# Side-chain changes in a minibinder against a DUF5519 family protein

The target was a DUF5519 family protein from Actinomycetota, possibly a single domain of it.

Target sequence: MNDEPLAQIEREVLGWDGVFKKRDEDGPGGIGVTGYRYGDPETGGPQIGHVHDDGHADFRFPREVRDELIRSGRAIPHPAFPNSRTTASYRIRSAEDVPGALELFRMNYERRKERNGPTAKVG

Starting binder sequence: QNFEVINSLSEKDRKEVLKIIQYLLDHHVVDPDESVETRLEMINSEEVYKFLSKQIRKRLPDLSDEEVEKIVKEVIYIMKEIVKELSQ

The two are predicted to dock like this:
Amino acid sequence: MNDEPLAQIEREVLGWDGVFKKRDEDGPGGIGVTGYRYGDPETGGPQIGHVHDDGHADFRFPREVRDELIRSGRAIPHPAFPNSRTTASYRIRSAEDVPGALELFRMNYERRKERNGPTAKVG
Amino acid sequence: QNFEVINSLSEKDRKEVLKIIQYLLDHHVVDPDESVETRLEMINSEEVYKFLSKQIRKRLPDLSDEEVEKIVKEVIYIMKEIVKELSQ
């Protein structure tokens, strides 16, 4: 697969305030994976999503959101964890898939920012 | 828990197991927005067991079937203890 769509996604997502990446060169199957997180790279933070080098992206969502995304065709069940109530996946094969992937990242970014950002309530 | 198979591994092989654990914890299992009960339920799932078995066989191909079964149970136990500790 051409890496240009993945590079575009990374460029956009890393441009959002408070987002940093965590790279693992040797993920499942020996395929690299990049996780995008919200918070402080020194102390960590929750993941907004991750992308494998073969174009498989994974996200965690609340069950109701996950179910609606799958029902509407905007995401698919995770191939390895299809019965998980909170995981959803998205396949990036070309530039045409980038807007849909960014939508999923944005949804989780806003959720994480609301719960963990400067205006988040303590506790 | 004595971790018989994990403790018998070379340092290189133990690092491979730690990569699998870290991947699952980082990307699929531990979510601070989920209840401890939900996180433990995921760890105990047949899907996680199958995933671990496949990854262990691939990265540690010299293990027997019995050793694979045992180390997968050891890894599941470790992940459950990590989730419990993080929730305190």

All structures and shifts in binding described here were computational predictions, unconfirmed by experiment.

## Round 1: Y23N

Y23, in the binder's second helix, lay against target P28, V33 and H52 and hydrogen-bonded to H52. With asparagine there, the design ranked lower than the start. No reliable binding arrangement emerged. Asparagine can form hydrogen bonds, but it probably lacked the reach and surface of the ring.

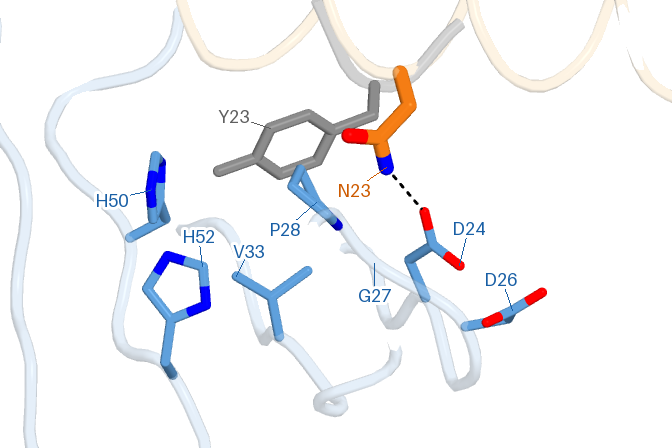
Y23N near target P28, V33 and H52, with the old side chain gray, the new one orange and target residues blue. The close-ups each come from a single predicted structure, whose polar contacts are dashed; the discussion ignores those that don't recur across predictions.

## Round 2: H27N

One helical turn along, binder H27 hydrogen-bonded to target Q47 and H50 and rested against H50. Asparagine ranked higher, making this the best design so far. It kept those interactions, as its amide can mimic the polar atoms of histidine, while binder E41 lost a salt bridge to target R85. The contacts did not explain the gain.

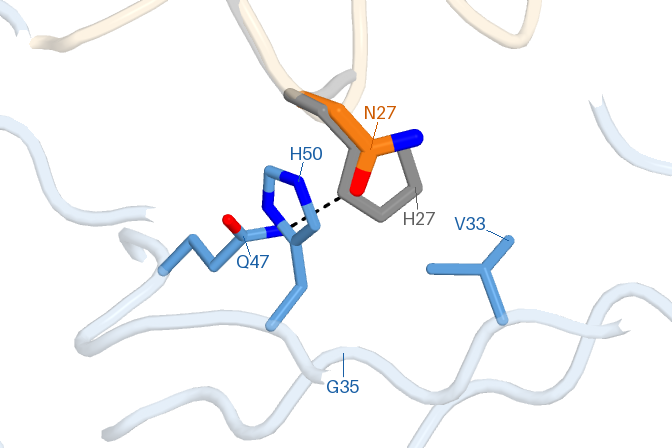
H27N beside target Q47 and H50.

## Round 3: R59K

From the binder's fourth helix, R59 formed a salt bridge with target D26 and a hydrogen bond to its backbone. Lysine ranked lower than the best design so far and was dropped. The salt bridge survived but the backbone bond did not, suggesting that arginine's broad guanidinium group supplied more than charge.

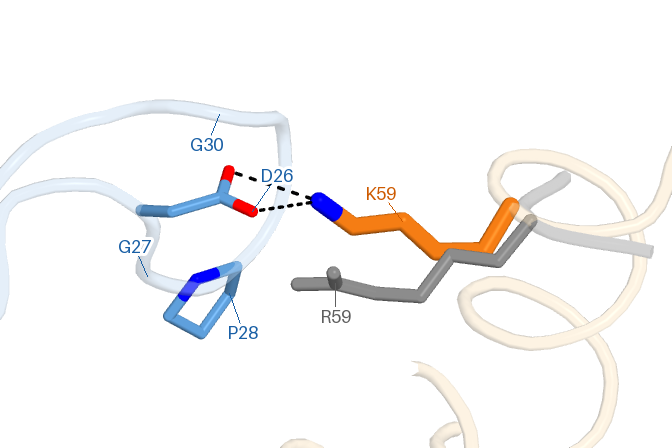
R59K beside target D26 and G27.

## Round 4: R59Y

The same arginine, which held both the side chain and backbone of target D26, became tyrosine. This variant ranked far lower and could not be placed on the target with confidence. A neutral ring cannot form the salt bridge that even lysine had kept, which may explain the steeper fall.

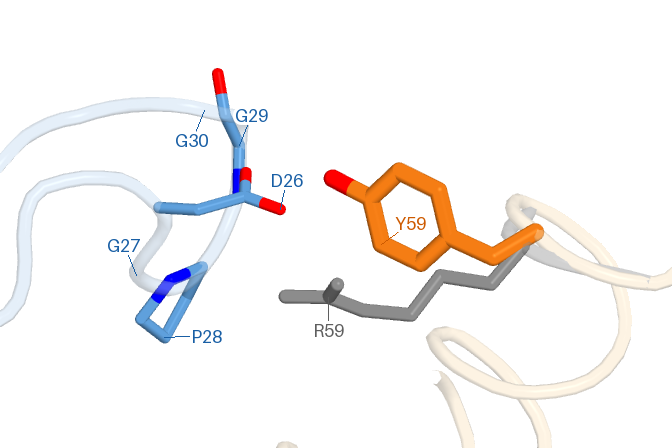
R59Y laid onto the earlier design's pose, near target D26 and G27.

## Round 5: K19H/D31E

Binder K19, in the second helix, paired with target D26, and the binder's loop residue D31 paired with target R112. The double change ranked about level with the best design so far and was not kept. H19 traded the salt bridge for packing and hydrogen bonds with target D24 and D26. The longer E31 touched target R60 and paired with both R111 and R112, while binder H28 lost contact with target D58. Gains and losses may have cancelled.

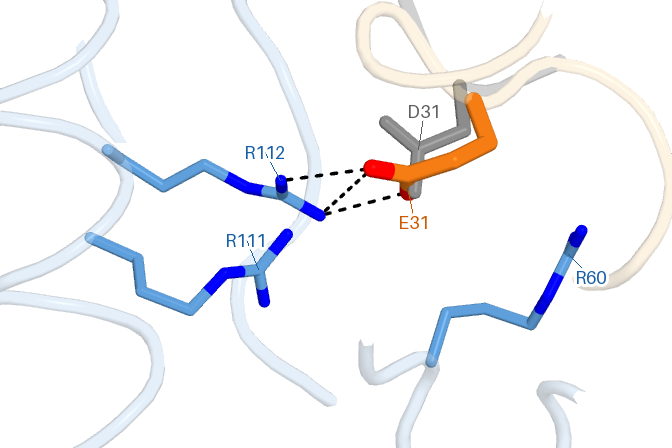
D31E among target R60, R111 and R112.

## Round 6: Y23I

Isoleucine replaced the binder tyrosine that contacted target P28, V33 and H52. The design ranked far lower, and its position on the target was uncertain. Hydrophobicity alone seemed insufficient, as isoleucine offers neither a flat ring nor a hydroxyl for H52.

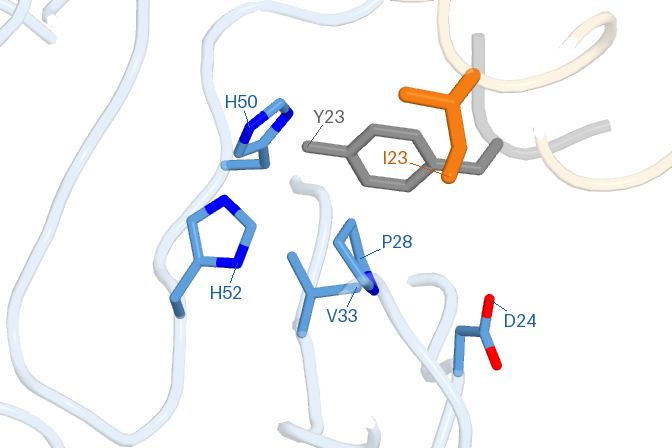
Y23I near target P28, V33 and H52.

## Round 7: K19L

Binder K19, the salt-bridge partner of target D26, became leucine. A far lower ranking followed. L19 only grazed D26, and salt bridges from binder R59 to target D26 and binder E34 to target R60 also disappeared. Binder H28 gained contact with target H50, and binder E16 no longer sat close to the like charge of target D26. Unlike lysine or histidine, leucine offered this acidic site no polar partner, a likely cause of the drop.

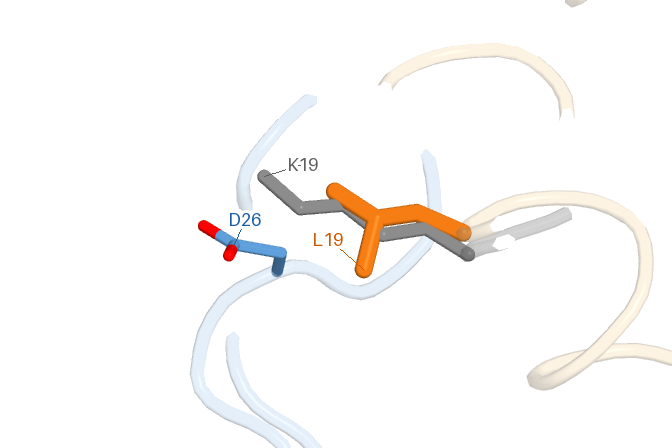
K19L beside target D26.

## Round 8: L24T

L24, in the binder's second helix, made only marginal contact with target F81. Threonine ranked far lower and yielded no dependable model of the complex. So slight a contact hardly explained this. Leucine may have supported the binder's own fold, since threonine is more polar and less suited to helices.

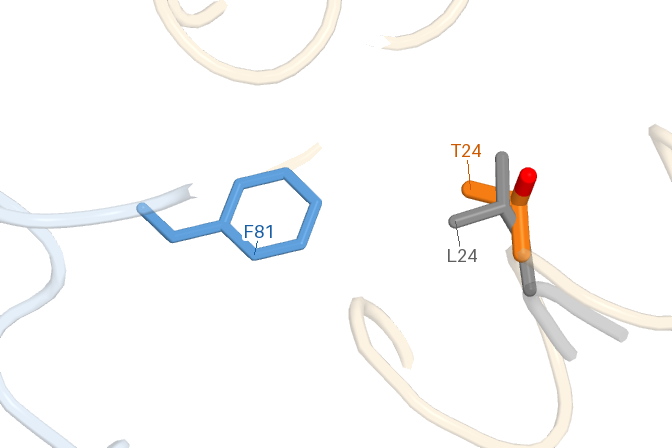
L24T near target F81.

## Round 9: D33A/E47P

Binder D33, in a loop, paired with target R111 and R112 and lay against R115. E47, in the binder's fourth helix, touched target F81, P82 and N83 and hydrogen-bonded to the side chain and backbone of N83. Together the changes ranked far lower, with no trustworthy bound structure. Alanine removed a charge, while proline removed hydrogen-bonding groups and could have strained the helix. Either might have been responsible.

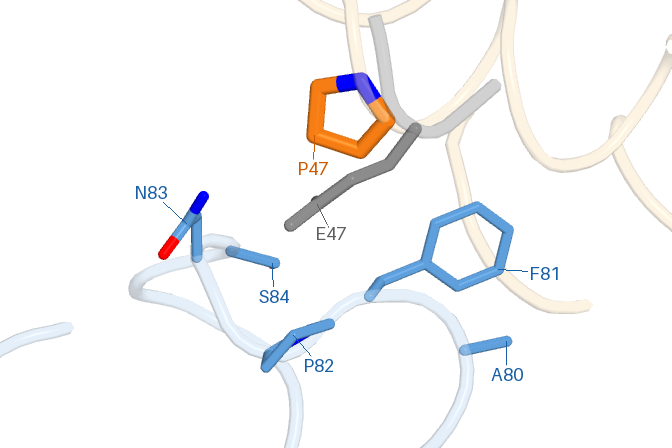
E47P near target F81, P82 and N83.

## Round 10: D33K

Binder D33, facing target R111, R112 and R115, was changed alone to lysine. The variant ranked far lower, and its docking was unresolved. A positive charge would be expected to repel these arginines, and like alanine it could not replace the salt bridges.

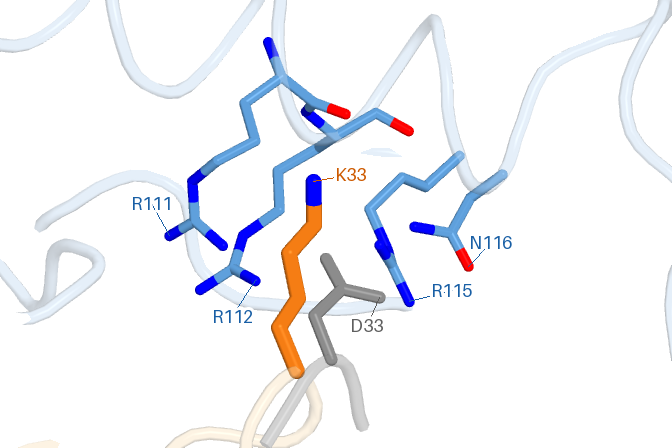
D33K laid onto the earlier design's pose, near target R111, R112 and R115.

## Round 11: Y23F

Binder Y23, which touched target P28 and V33 and hydrogen-bonded to H52, became phenylalanine. This too ranked far lower, without a credible binding geometry. Only the hydroxyl had been removed, pointing to its bond with H52 as an important anchor.

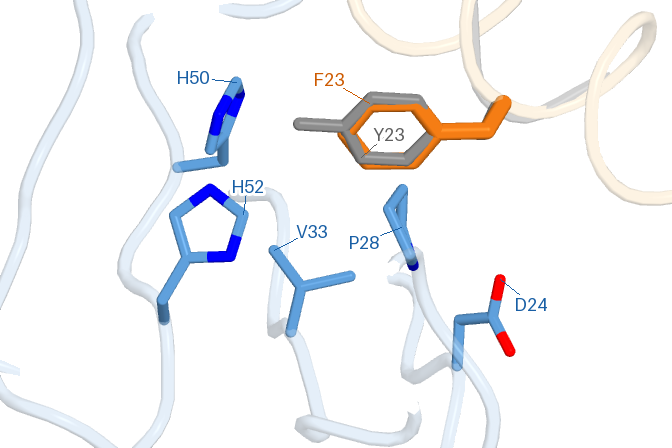
Y23F near target P28, V33 and H52.

## Round 12: K58S

K58, in the binder's fourth helix, only brushed target G29. The serine variant ranked higher and became the best design so far, carrying H27N with it. S58 made no persistent contact with the target, although binder E41 regained its salt bridge to target R85. Shedding a long, charged side chain with no partner may have helped, but the local contacts gave no clear reason.

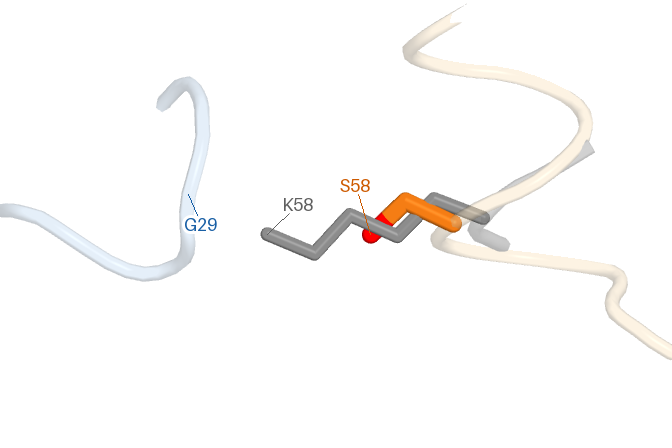
K58S near target G29.

## Round 13: E34R

The binder's loop residue E34 formed a salt bridge with target R60. Reversing its charge left the design ranked far lower. R34 touched target T86 and hydrogen-bonded to the F61 backbone, and binder V30 and D31 made new contacts with R60. However, binder H28 lost its backbone hydrogen bond to R60, and binder D26 and E41 lost salt bridges to target R37 and R85, respectively. A positive charge beside R60 probably unsettled the wider interface.

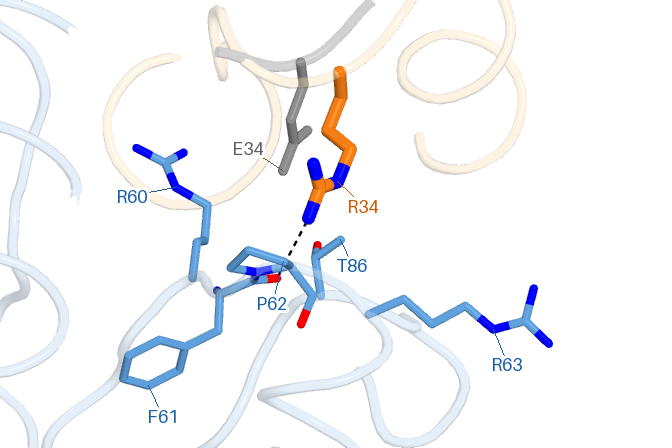
E34R near target R60, F61 and T86.

## Round 14: P32V/F51T

Binder P32, in the loop, rested against target P46, while F51, in the fourth helix, contacted target P28 and F81. The pair of changes ranked far lower, leaving the binding mode undetermined. Valine could have loosened the loop, and threonine removed an aromatic surface, but their effects could not be separated.

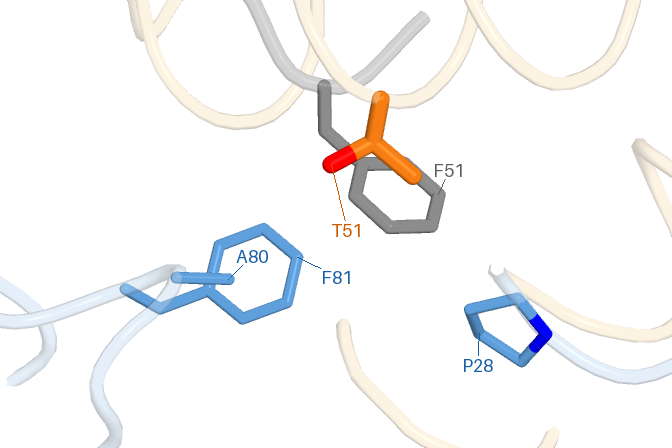
F51T near target P28 and F81.

## Round 15: F51R

Binder F51, lying against target P28 and F81, was replaced by arginine alone. The result ranked far lower, and no convincing complex was obtained. A flexible, charged side chain was probably a poor match for these nonpolar rings.

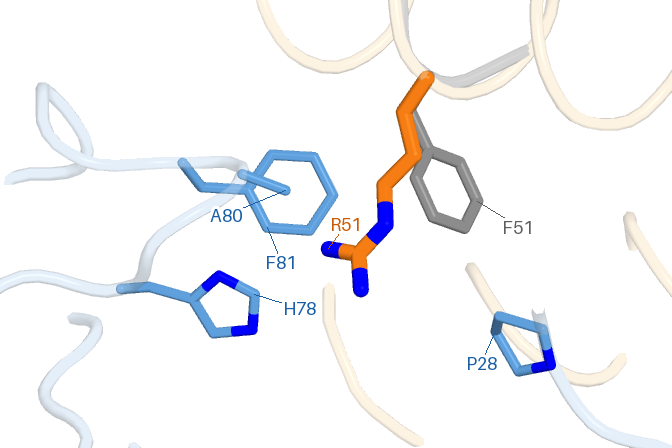
F51R laid onto the earlier design's pose, near target P28 and F81.

## Round 16: Y23F

Y23F was tried again, now with K58S present, where binder Y23 touched target P28 and H52 and hydrogen-bonded to H52. Once more it ranked far lower. This time the complex could be modelled, with F23 against target P28, V33 and H52 but no hydrogen bond. Binder D31 gained contact with target R60, and binder E41 lost its pairing with target R85. Since the ring's packing survived, the missing hydroxyl was the likeliest cause.

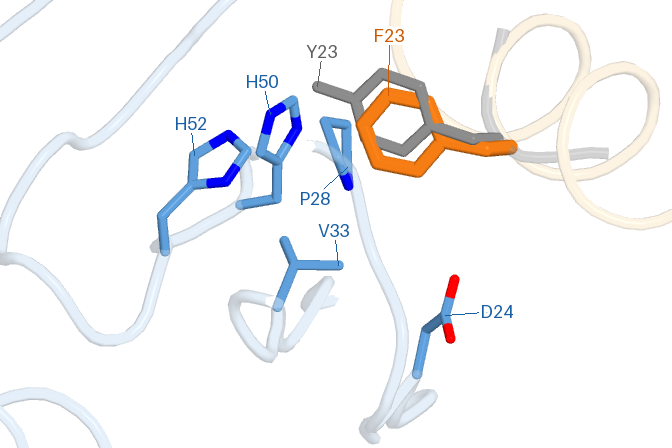
Y23F beside target P28, V33 and H52.

## Round 17: E47D/F51Y

Both changes lay in the binder's fourth helix, where E47 touched target F81, P82 and N83 and hydrogen-bonded to N83, and F51 contacted target P28 and F81. The combination ranked higher and was carried forward. D47 kept the glutamate's interactions, Y51 kept F81 but lost P28, and binder L24 now packed with F81. Elsewhere, binder D26, H28 and E41 lost interactions with target R37, H78 and R85, respectively. A closer fit around F81 was a possible reason, though neither change could be credited alone.

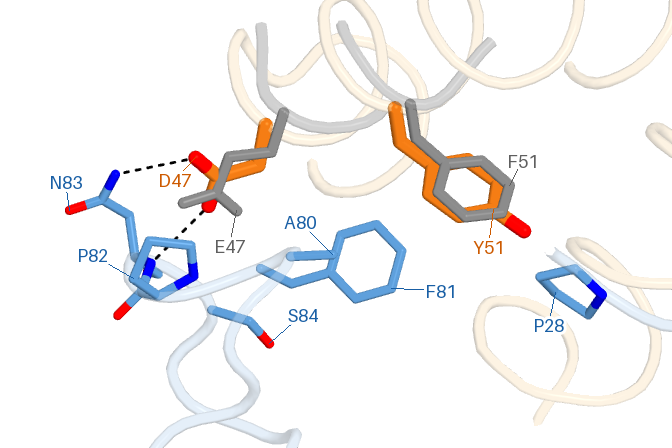
E47D/F51Y near target P28, F81, P82 and N83.

## Round 18: M42F

M42, in the binder's third helix, lay against target F81. Phenylalanine ranked higher than the best design so far and was retained. F42 contacted both target F81 and S84, while binder L24 lost its packing with F81. A rigid aromatic ring may have complemented F81 better than flexible methionine.

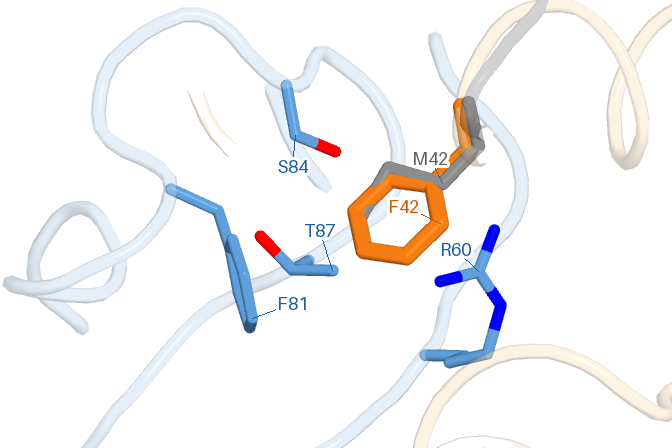
M42F beside target F81 and S84.

## Final design

The best design overall carried H27N/M42F/E47D/F51Y/K58S. It ranked far higher than the start, and its interface was predicted with confidence.

Final binder sequence: QNFEVINSLSEKDRKEVLKIIQYLLDNHVVDPDESVETRLEFINSEDVYKYLSKQIRSRLPDLSDEEVEKIVKEVIYIMKEIVKELSQ

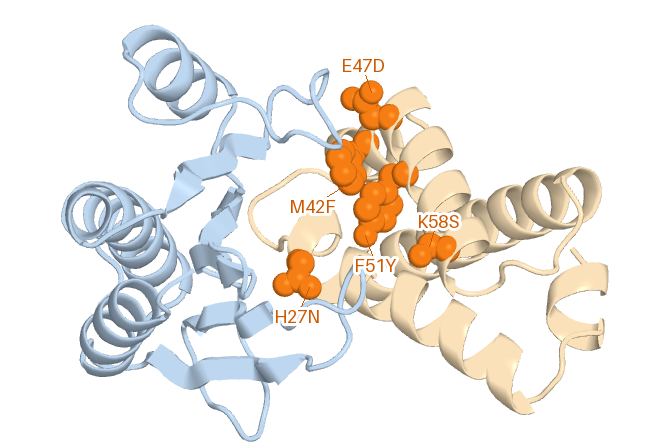
The final complex, with the target pale blue, the binder pale orange and side chains that differ from the start as orange spheres.

## What the predictions favored

The predictions favored tyrosine at binder position 23, with its ring against target P28 and V33 and its hydroxyl bonded to H52. Every replacement ranked lower, even phenylalanine. Nearby, asparagine was preferred to histidine at binder position 27, facing target Q47 and H50.

Target F81 was best served by a largely nonpolar surround of binder H28, F42, V48 and Y51, with D47 hydrogen-bonding to target N83. Arginine at binder position 51 and threonine at 24 were disfavored.

Charges were best matched to their neighbours. Target D26 favored arginine at binder position 59 and a polar partner at 19, either lysine or, alongside D31E, histidine. Target R60, R111, R112 and R115 were met by the binder's acidic loop residues D31, D33 and E34, while a small serine sufficed at the peripheral position 58. The predictions argued against positive charges at binder positions 33 and 34, and against leucine at 19 or tyrosine at 59.